# Mutating an antibody Fv against GroES

The target was the bacterial co-chaperonin GroES.

Target sequence: MSLNIKPLGDRVVVEAAAAEEKTASGIIIPDTAKEKPQVGTIVAVGPGRAADTGTVIAPTVKVGDKVLYGKYAGTETSYEGKEYLIMRESDIYAVL

Starting heavy and light chains, each numbered sequentially: VH: QVQLQQSGPGLVKPSGTLSLTCAVSGASISSNNVYSWVRQSPGRGLEWIGGIYHNGNSNYSPSLKSRVTMSVDQPKNQFSLHLTSVTAADTAVYYCARSTPLSAYWGQGTLVTVSS VL: DIQLTQSPSSLSVSVGDRVTITCRASQAIGDDLAWYQQKPGKAPKLLLYAADRLQSGVPSRFSGSGSGTDFTLTISSLQPEDFATYYCQHGLHKQFFGGGTKVEIK

Here is the predicted structure of the unmutated complex.
């Protein structure tokens, strides 16, 4: 995917996966399920956070990674008719 | 600027089928949203009818499930509601909506009256 | 299924009043609760999500609190444009609405 958004610092751009309504068994998981993370794909990555020493701490995620992130993480933004989430790397729970 | 524009007849005969369409502009129908219909009558407040995803998978309110179908037309960027066997109890303002965990956009509403 | 019970069903208030509206869920729903404002003839407008997070463009006089089963919407100093009906709502994939609270002048 080619994307012209260049996040700054420790920010990343995520494309959310399809909204899931079923588990592997085909049963719909209730919205009451506690702390359900979301799945998405990294589509852009910032240069990294500047440390106190001036050294840039590179991000641990890369474009193409599938990630888990918090249900309410990030800020929704539109770019060229497509919607993305911009979040900090600390909002990413795991790489899958 | 995501906008939802509703269309469809405002008068339906009893036993007939209520059919409404919601056109999405400012964004494509996408896999990260739920596309829903909600209705409102004075005696019932806001009542969720159901939701559909970009791939056609759907969830319907249990009380309406036997009479409701929804569809999505990705090329036309539209989704639709069909409610069969209507009675006067189905008279309401019908809203379409587009939701994520962070946001919701609503159509303008369509008053549908079920009357001979 | 989850039932959301709002109280009060209506209230009469003056500009400048502090308004408190409650929503009780029939079972624990974490923080998955939204608040909507609806004016006559208009679609509902999302005010808050995740119990206490303000939607962009919503004035800071609106605030939310609660988790589990008991939730509150507060308007710290009511303005003339705040006379409306307020709904709580739970869920994304299956949605549940409270019965509404009508906030009226006087």

All structures and outcomes here were computed by a prediction model, and none was tested experimentally.

## Round 1: heavy 33

Mutating heavy N to F at position 33, in CDR-H1, was predicted to be neutral. The starting design could not be placed reliably on the target. In the variant, the new ring lay against target E83, but this contact brought no clear gain, and the starting design remained the running best.

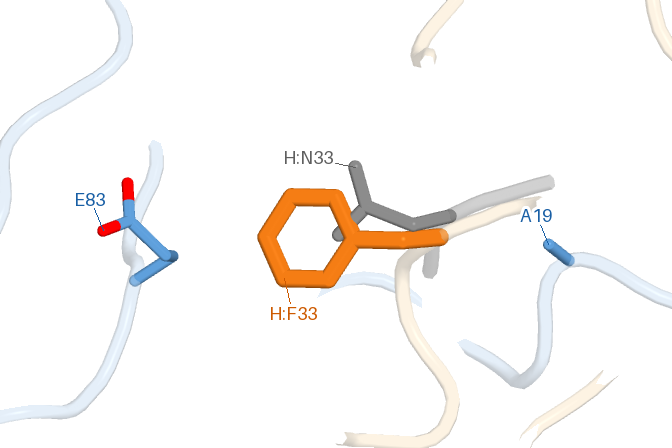
Heavy N to F at position 33 near target A19 and E83, with the old side chain gray, the new one orange and target residues blue. Each close-up shows one of several predicted models, with close polar atoms joined by dashes; the text follows the consensus of the predictions, so the two can differ.

## Round 2: heavy 100 and light 94

Heavy T to S at position 100 (CDR-H3), together with light K to L at position 94 (CDR-L3), left predicted binding about unchanged. Heavy S100 hydrogen bonded to target E76, while light L94 found no consistent partner. Neither mutation was kept.

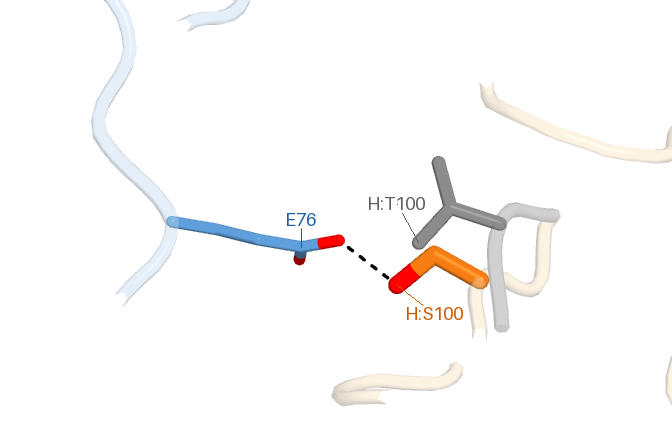
Heavy T to S at position 100, with target E76.

## Round 3: heavy 53 and light 92

With heavy Y to V at position 53 (CDR-H2) and light L to R at position 92 (CDR-L3), the design was predicted to bind worse. Neither it nor the running best had a dependable pose, so contacts could not explain the decline. Both mutations were dropped.

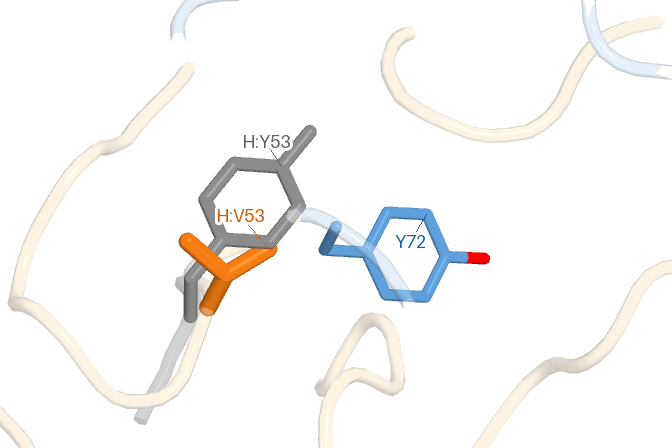
Heavy Y to V at position 53 near target Y72, with the old binder superposed on the new pose.

## Round 4: heavy 32 and 33

Heavy N to Y at position 32 and N to F at position 33, both in CDR-H1, were predicted to boost binding greatly. Where the placement had been uncertain, heavy Y32 now rested against target A16, E76 and E83 and hydrogen bonded to E76. Heavy F33 again lay on E83.

Tyrosine probably suited these strand residues because its ring can cover alanine and the carbon stems of glutamates while its hydroxyl can reach a carboxylate. Since F33 alone had been neutral, the gain appeared to need Y32, though the two may have cooperated. The pair became the running best.

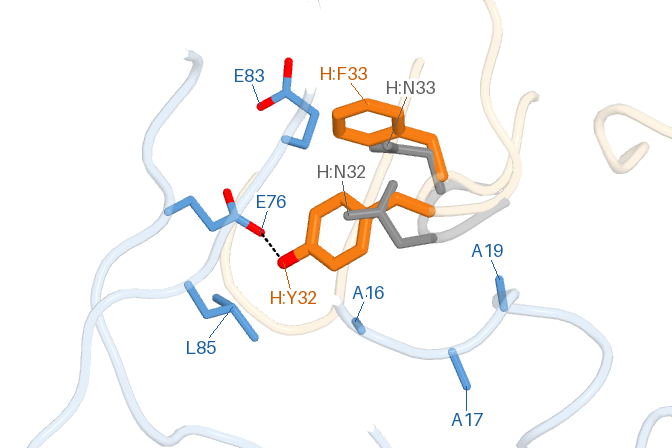
Heavy N to Y at position 32 and N to F at position 33, with target A16, E76 and E83 among the residues drawn.

## Round 5: heavy 102 and light 29

Combining heavy L to P at position 102 (CDR-H3) with light I to S at position 29 (CDR-L1) was predicted to be strongly deleterious. Heavy L102 had packed against target Y72 and E76, whereas light I29 had no regular target contact. The variant lacked a reliable pose and was discarded. Proline may have removed packing or bent CDR-H3, and serine may have weakened the support of CDR-L1.

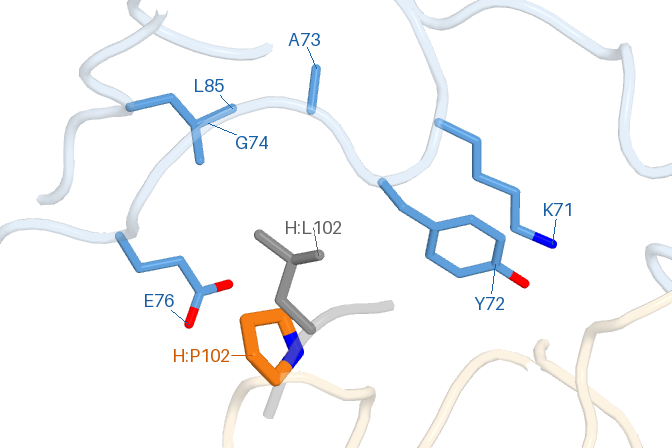
Heavy L to P at position 102, superposed on the earlier pose near target Y72, E76 and L85.

## Round 6: heavy 100

On its own, heavy T to S at position 100 was predicted to be neutral. Threonine had both hydrogen bonded to target E76 and packed against it. Serine kept only the hydrogen bond, suggesting that the hydroxyl mattered more than the methyl group. The running best retained T100.

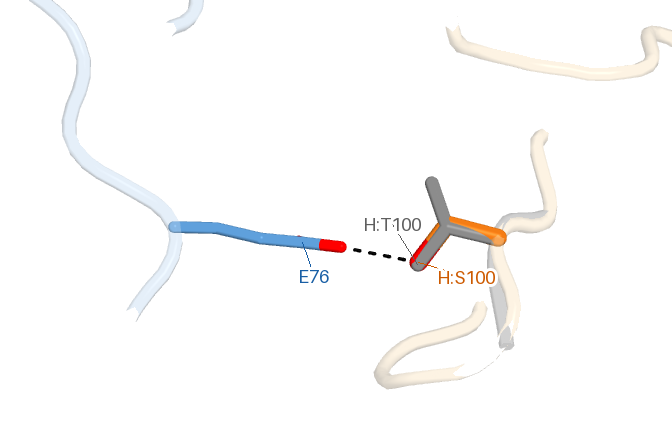
Heavy T to S at position 100, beside target E76.

## Round 7: heavy 103 and light 29

The variant with heavy S to A at position 103 (CDR-H3) and light I to L at position 29 was predicted to bind far worse. Alanine lacks the hydroxyl through which heavy S103 had bonded to target E76, and the pose became uncertain. Light I29 had no lasting target contact, but replacing it could have disturbed its loop, so the loss could not be assigned to either mutation. Neither was carried forward.

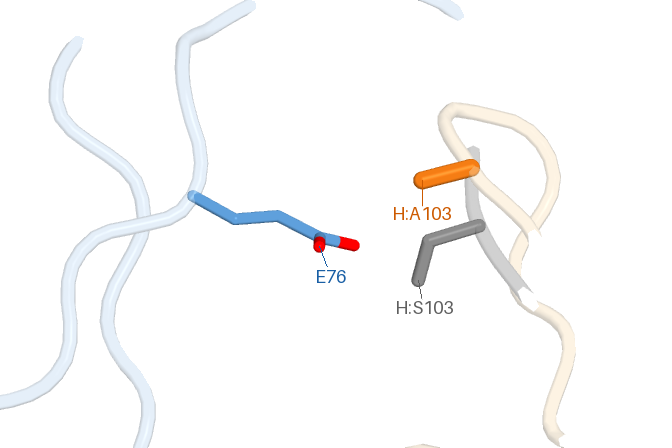
Heavy S to A at position 103, with target E76.

## Round 8: heavy 100

Heavy N in place of T, that is, T to N at position 100, was predicted to diminish binding sharply. Threonine had packed and hydrogen bonded at target E76, and with asparagine no trustworthy pose emerged. Because serine had been tolerated, the site seemed to need a short hydroxyl side chain, with an amide perhaps too long or wrongly oriented. The mutation was rejected.

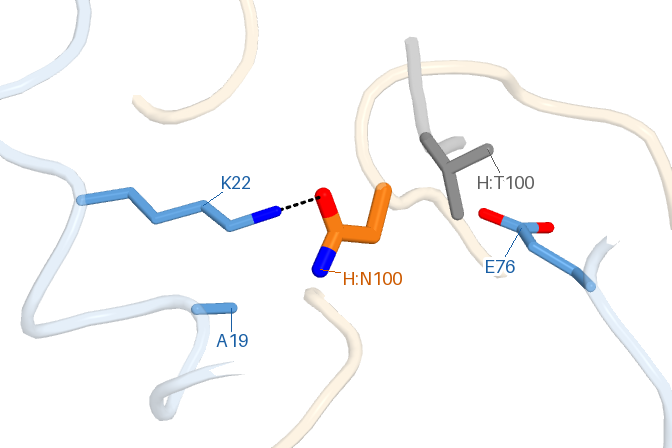
Heavy T to N at position 100, with target A19, K22 and E76.

## Round 9: light 29 and 93

Light I to G at position 29 and H to Y at position 93 (CDR-L3) were together predicted to be highly deleterious. Light G29 grazed target K34, where isoleucine had made no persistent contact. Light H93 had only brushed target A19, and tyrosine packed on target D31 instead. The pose moved, however, and heavy Y32 lost its packing on target E83. The new contacts apparently did not repay that disruption, and the pair was dropped.

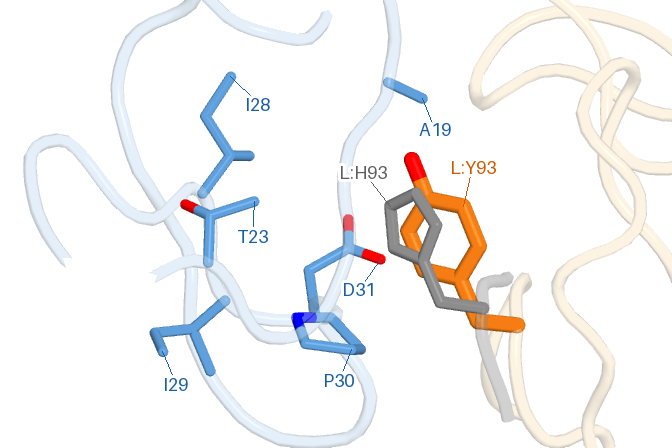
Light H to Y at position 93, with target A19 and D31 among the residues drawn.

## Round 10: heavy 53 and 101

Predicted binding was worse after heavy Y to V at position 53 and P to T at position 101 (CDR-H3). Heavy Y53 had covered target A19 and E20, but the smaller valine reached only A19, and heavy N57 lost both its hydrogen bond and its packing with E20. Heavy P101 had packed on target K71 and Y72. Threonine kept the Y72 contact and hydrogen bonded to the K71 backbone instead. The loosened hold on E20 was a plausible cause, although losing proline's rigidity may also have mattered. The running best was unchanged.

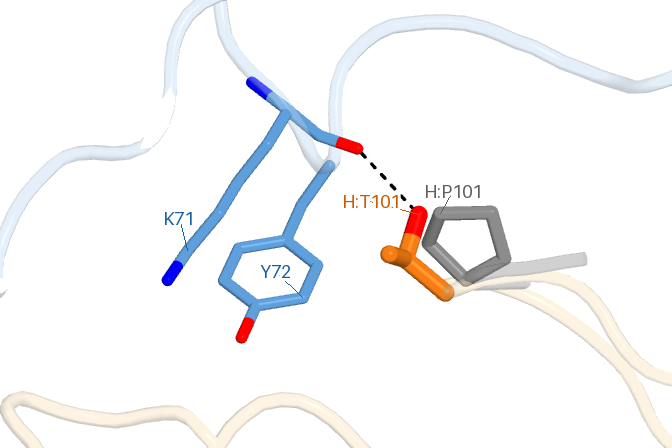
Heavy P to T at position 101, with target K71 and Y72.

## Round 11: light 92

Light L to D at position 92 was predicted to be beneficial. Leucine had no stable contact with the target, whereas aspartate formed a salt bridge with target K71. The gain probably came from placing a negative charge within reach of this loop lysine. Arginine here in round 3 had accompanied a decline, consistent with that reading, though it was not tested alone. Light D92 joined the running best.

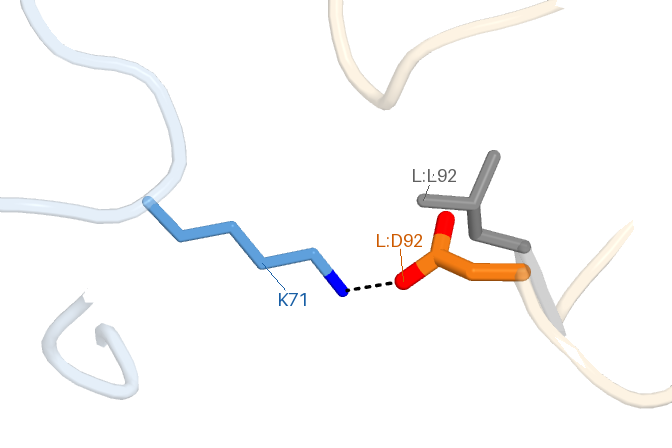
Light L to D at position 92, with target K71.

## Round 12: heavy 102

Mutating heavy L to F at position 102 made little difference to predicted binding. Phenylalanine preserved the packing on target Y72 and E76 and extended it to target L85. Meanwhile, heavy S103 lost its hydrogen bond to E76, and light D31 came close to the similarly charged target E35. These costs may have offset the added packing, and leucine stayed.

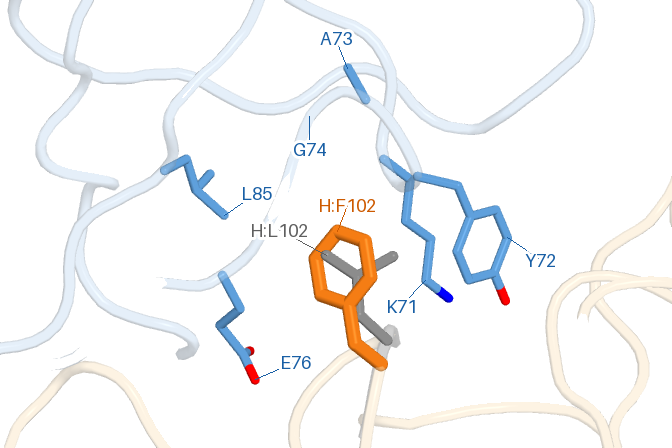
Heavy L to F at position 102, with target Y72, E76 and L85 among the residues drawn.

## Round 13: heavy 53

Heavy Y to L at position 53 was predicted to diminish binding. Leucine still packed on target A19 and E20, and light G30 gained a backbone-to-backbone hydrogen bond with target D31. As in round 10, though, heavy N57 no longer hydrogen bonded to E20. The tyrosine ring may have held E20 in place for that bond better than an aliphatic side chain could. Heavy Y53 was retained.

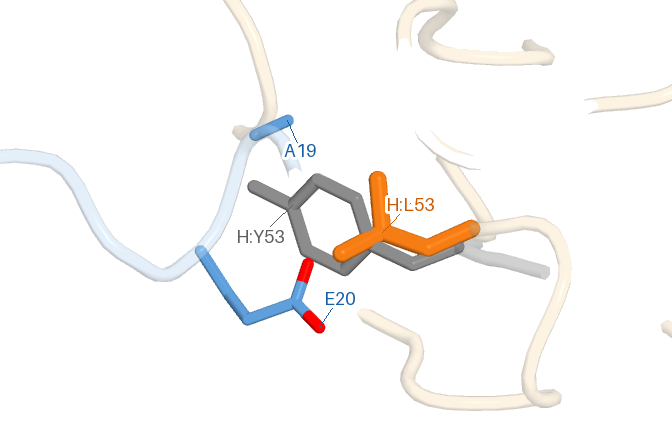
Heavy Y to L at position 53, with target A19 and E20.

## Round 14: heavy 55 and 103

A design carrying heavy N to G at position 55 (CDR-H2) and S to Y at position 103 was predicted to bind much worse. Heavy N55 had hydrogen bonded to target E20, and heavy S103 to target E76. Glycine has no side chain to offer, and tyrosine carries its hydroxyl much farther out than serine. Either could have accounted for the loss of a well-defined pose, and neither was kept.

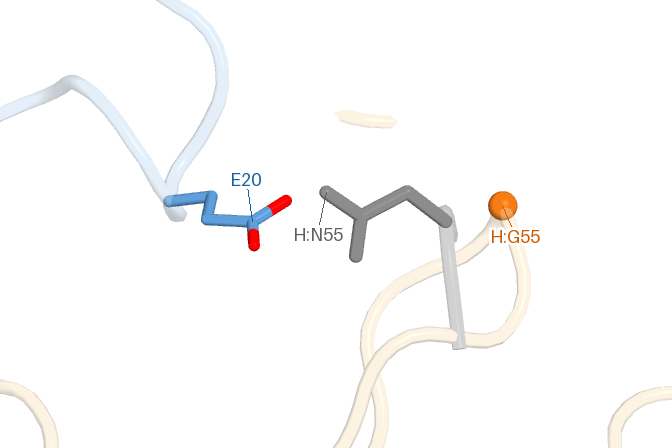
Heavy N to G at position 55, with target E20.

## Round 15: heavy 53 and 103

Heavy Y to R at position 53, paired with S to R at position 103, was predicted to be severely deleterious. The original residues had packed on target A19 and E20 and hydrogen bonded to target E76, respectively. Although both sites held a glutamate, the arginine variant could not be placed with confidence. Opposite charge evidently was not enough, perhaps because the long, flexible side chains fitted poorly. The pair was discarded.

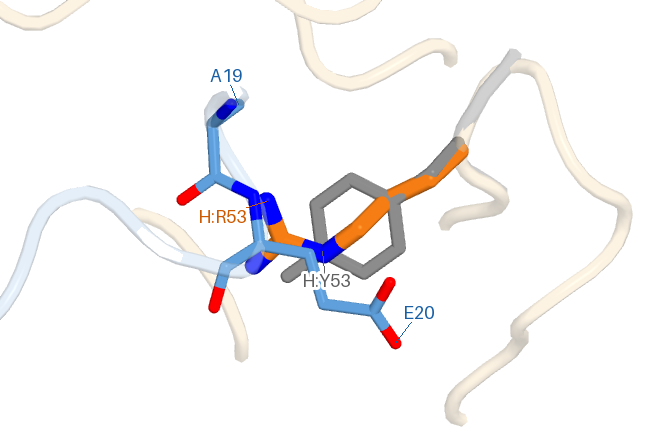
Heavy Y to R at position 53, superposed on the earlier pose beside target A19 and E20.

## Round 16: heavy 32

Mutating heavy Y to W at position 32 was predicted to diminish binding greatly. In the running best, tyrosine packed on target A16, K22, E76 and E83 and hydrogen bonded to E76. Tryptophan kept A16 and E83 and reached target Y84 and L85, but gave up K22 and all contact with E76. Heavy N57 also lost its hydrogen bond to target E20. Tyrosine's shape and hydroxyl therefore seemed more valuable than a larger ring, and it stayed.

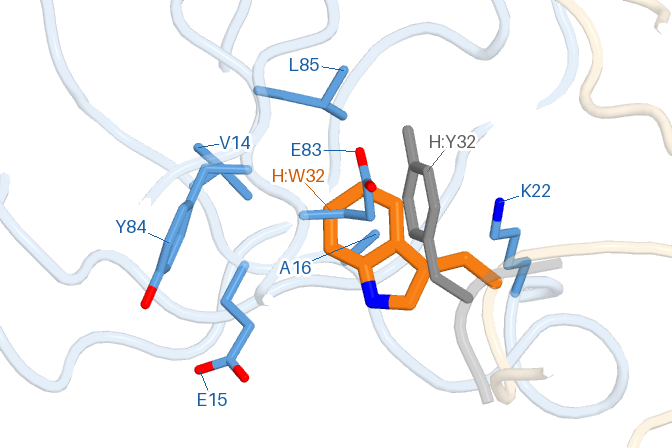
Heavy Y to W at position 32, with target A16, K22, E83, Y84 and L85 among the residues drawn.

## Round 17: heavy 33 and 101

With heavy F to D at position 33 and P to E at position 101, predicted binding was far worse. Heavy F33 had lain on target E83, and heavy P101 on target K71 and Y72. The variant had no reliable placement. Both mutations exchanged a nonpolar ring for a carboxylate near acidic target residues, so repulsion and lost packing were both possible causes. Neither was adopted.

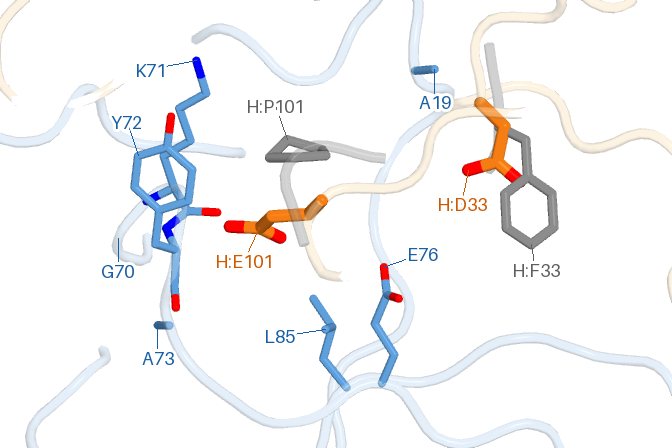
Heavy P to E at position 101 and F to D at position 33, superposed on the earlier pose near target A19, K71, Y72 and E76.

## Round 18: heavy 100

Heavy T to S at position 100, now alongside light D92, was predicted to boost binding. As in round 6, serine kept the hydrogen bond to target E76 and shed threonine's packing. This time, light D32 also gained a salt bridge with target K36. The smaller side chain may have let the Fv settle differently, though the local contacts did not explain the gain. Heavy S100 entered the running best.

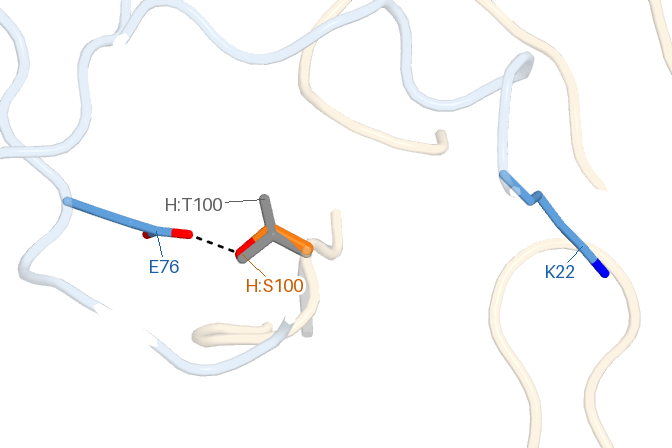
Heavy T to S at position 100, with target K22 and E76.

## The final design

The best design overall carried heavy Y32, F33 and S100 and light D92. It was predicted to bind far better than the start, and its modelled interface was moderately confident.

Final sequences: VH: QVQLQQSGPGLVKPSGTLSLTCAVSGASISSYFVYSWVRQSPGRGLEWIGGIYHNGNSNYSPSLKSRVTMSVDQPKNQFSLHLTSVTAADTAVYYCARSSPLSAYWGQGTLVTVSS VL: DIQLTQSPSSLSVSVGDRVTITCRASQAIGDDLAWYQQKPGKAPKLLLYAADRLQSGVPSRFSGSGSGTDFTLTISSLQPEDFATYYCQHGDHKQFFGGGTKVEIK

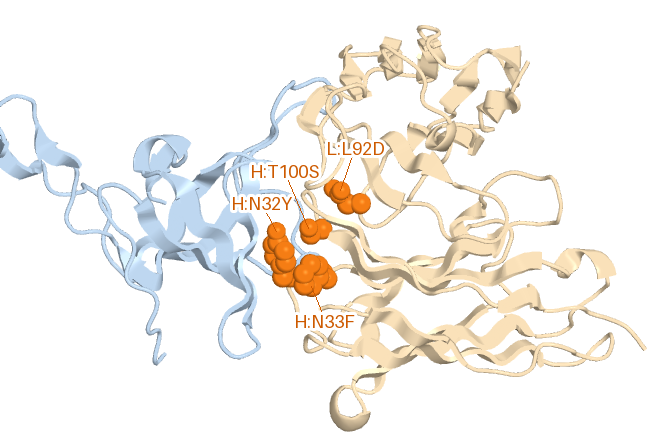
The final complex, with the target pale blue, the binder pale orange and side chains differing from the start shown as orange spheres.

## What the predictions favored

At target E76, the predictions favored hydroxyl groups, supplied by heavy Y32, S100 and S103. Tyrosine at heavy 32 also covered target A16 and E83, with heavy F33 adding packing on E83. At the loop holding target A19 and E20, they favored an aromatic heavy Y53 beside the hydrogen-bonding amides of heavy N55 and N57, while heavy S31 packed on target A18 and bonded backbone to backbone with A19.

Target Y72 was met by nonpolar surface from heavy P101 and L102 and light Y49 and A50, with light R53 bonding to its backbone. The target's lysines favored acidic partners: light D92 paired with K71, and light D32 with both K36 and K71.

The clearest mutations to avoid were tryptophan at heavy 32, asparagine at heavy 100 and leucine at heavy 53. Replacing light I29 or heavy S103, putting proline at heavy 102, or adding acids at heavy 33 and 101 also fared badly, though only in paired mutations. Overall, the predictions favored preserving the hydrogen bonds to target E20 and E76 over adding bulk.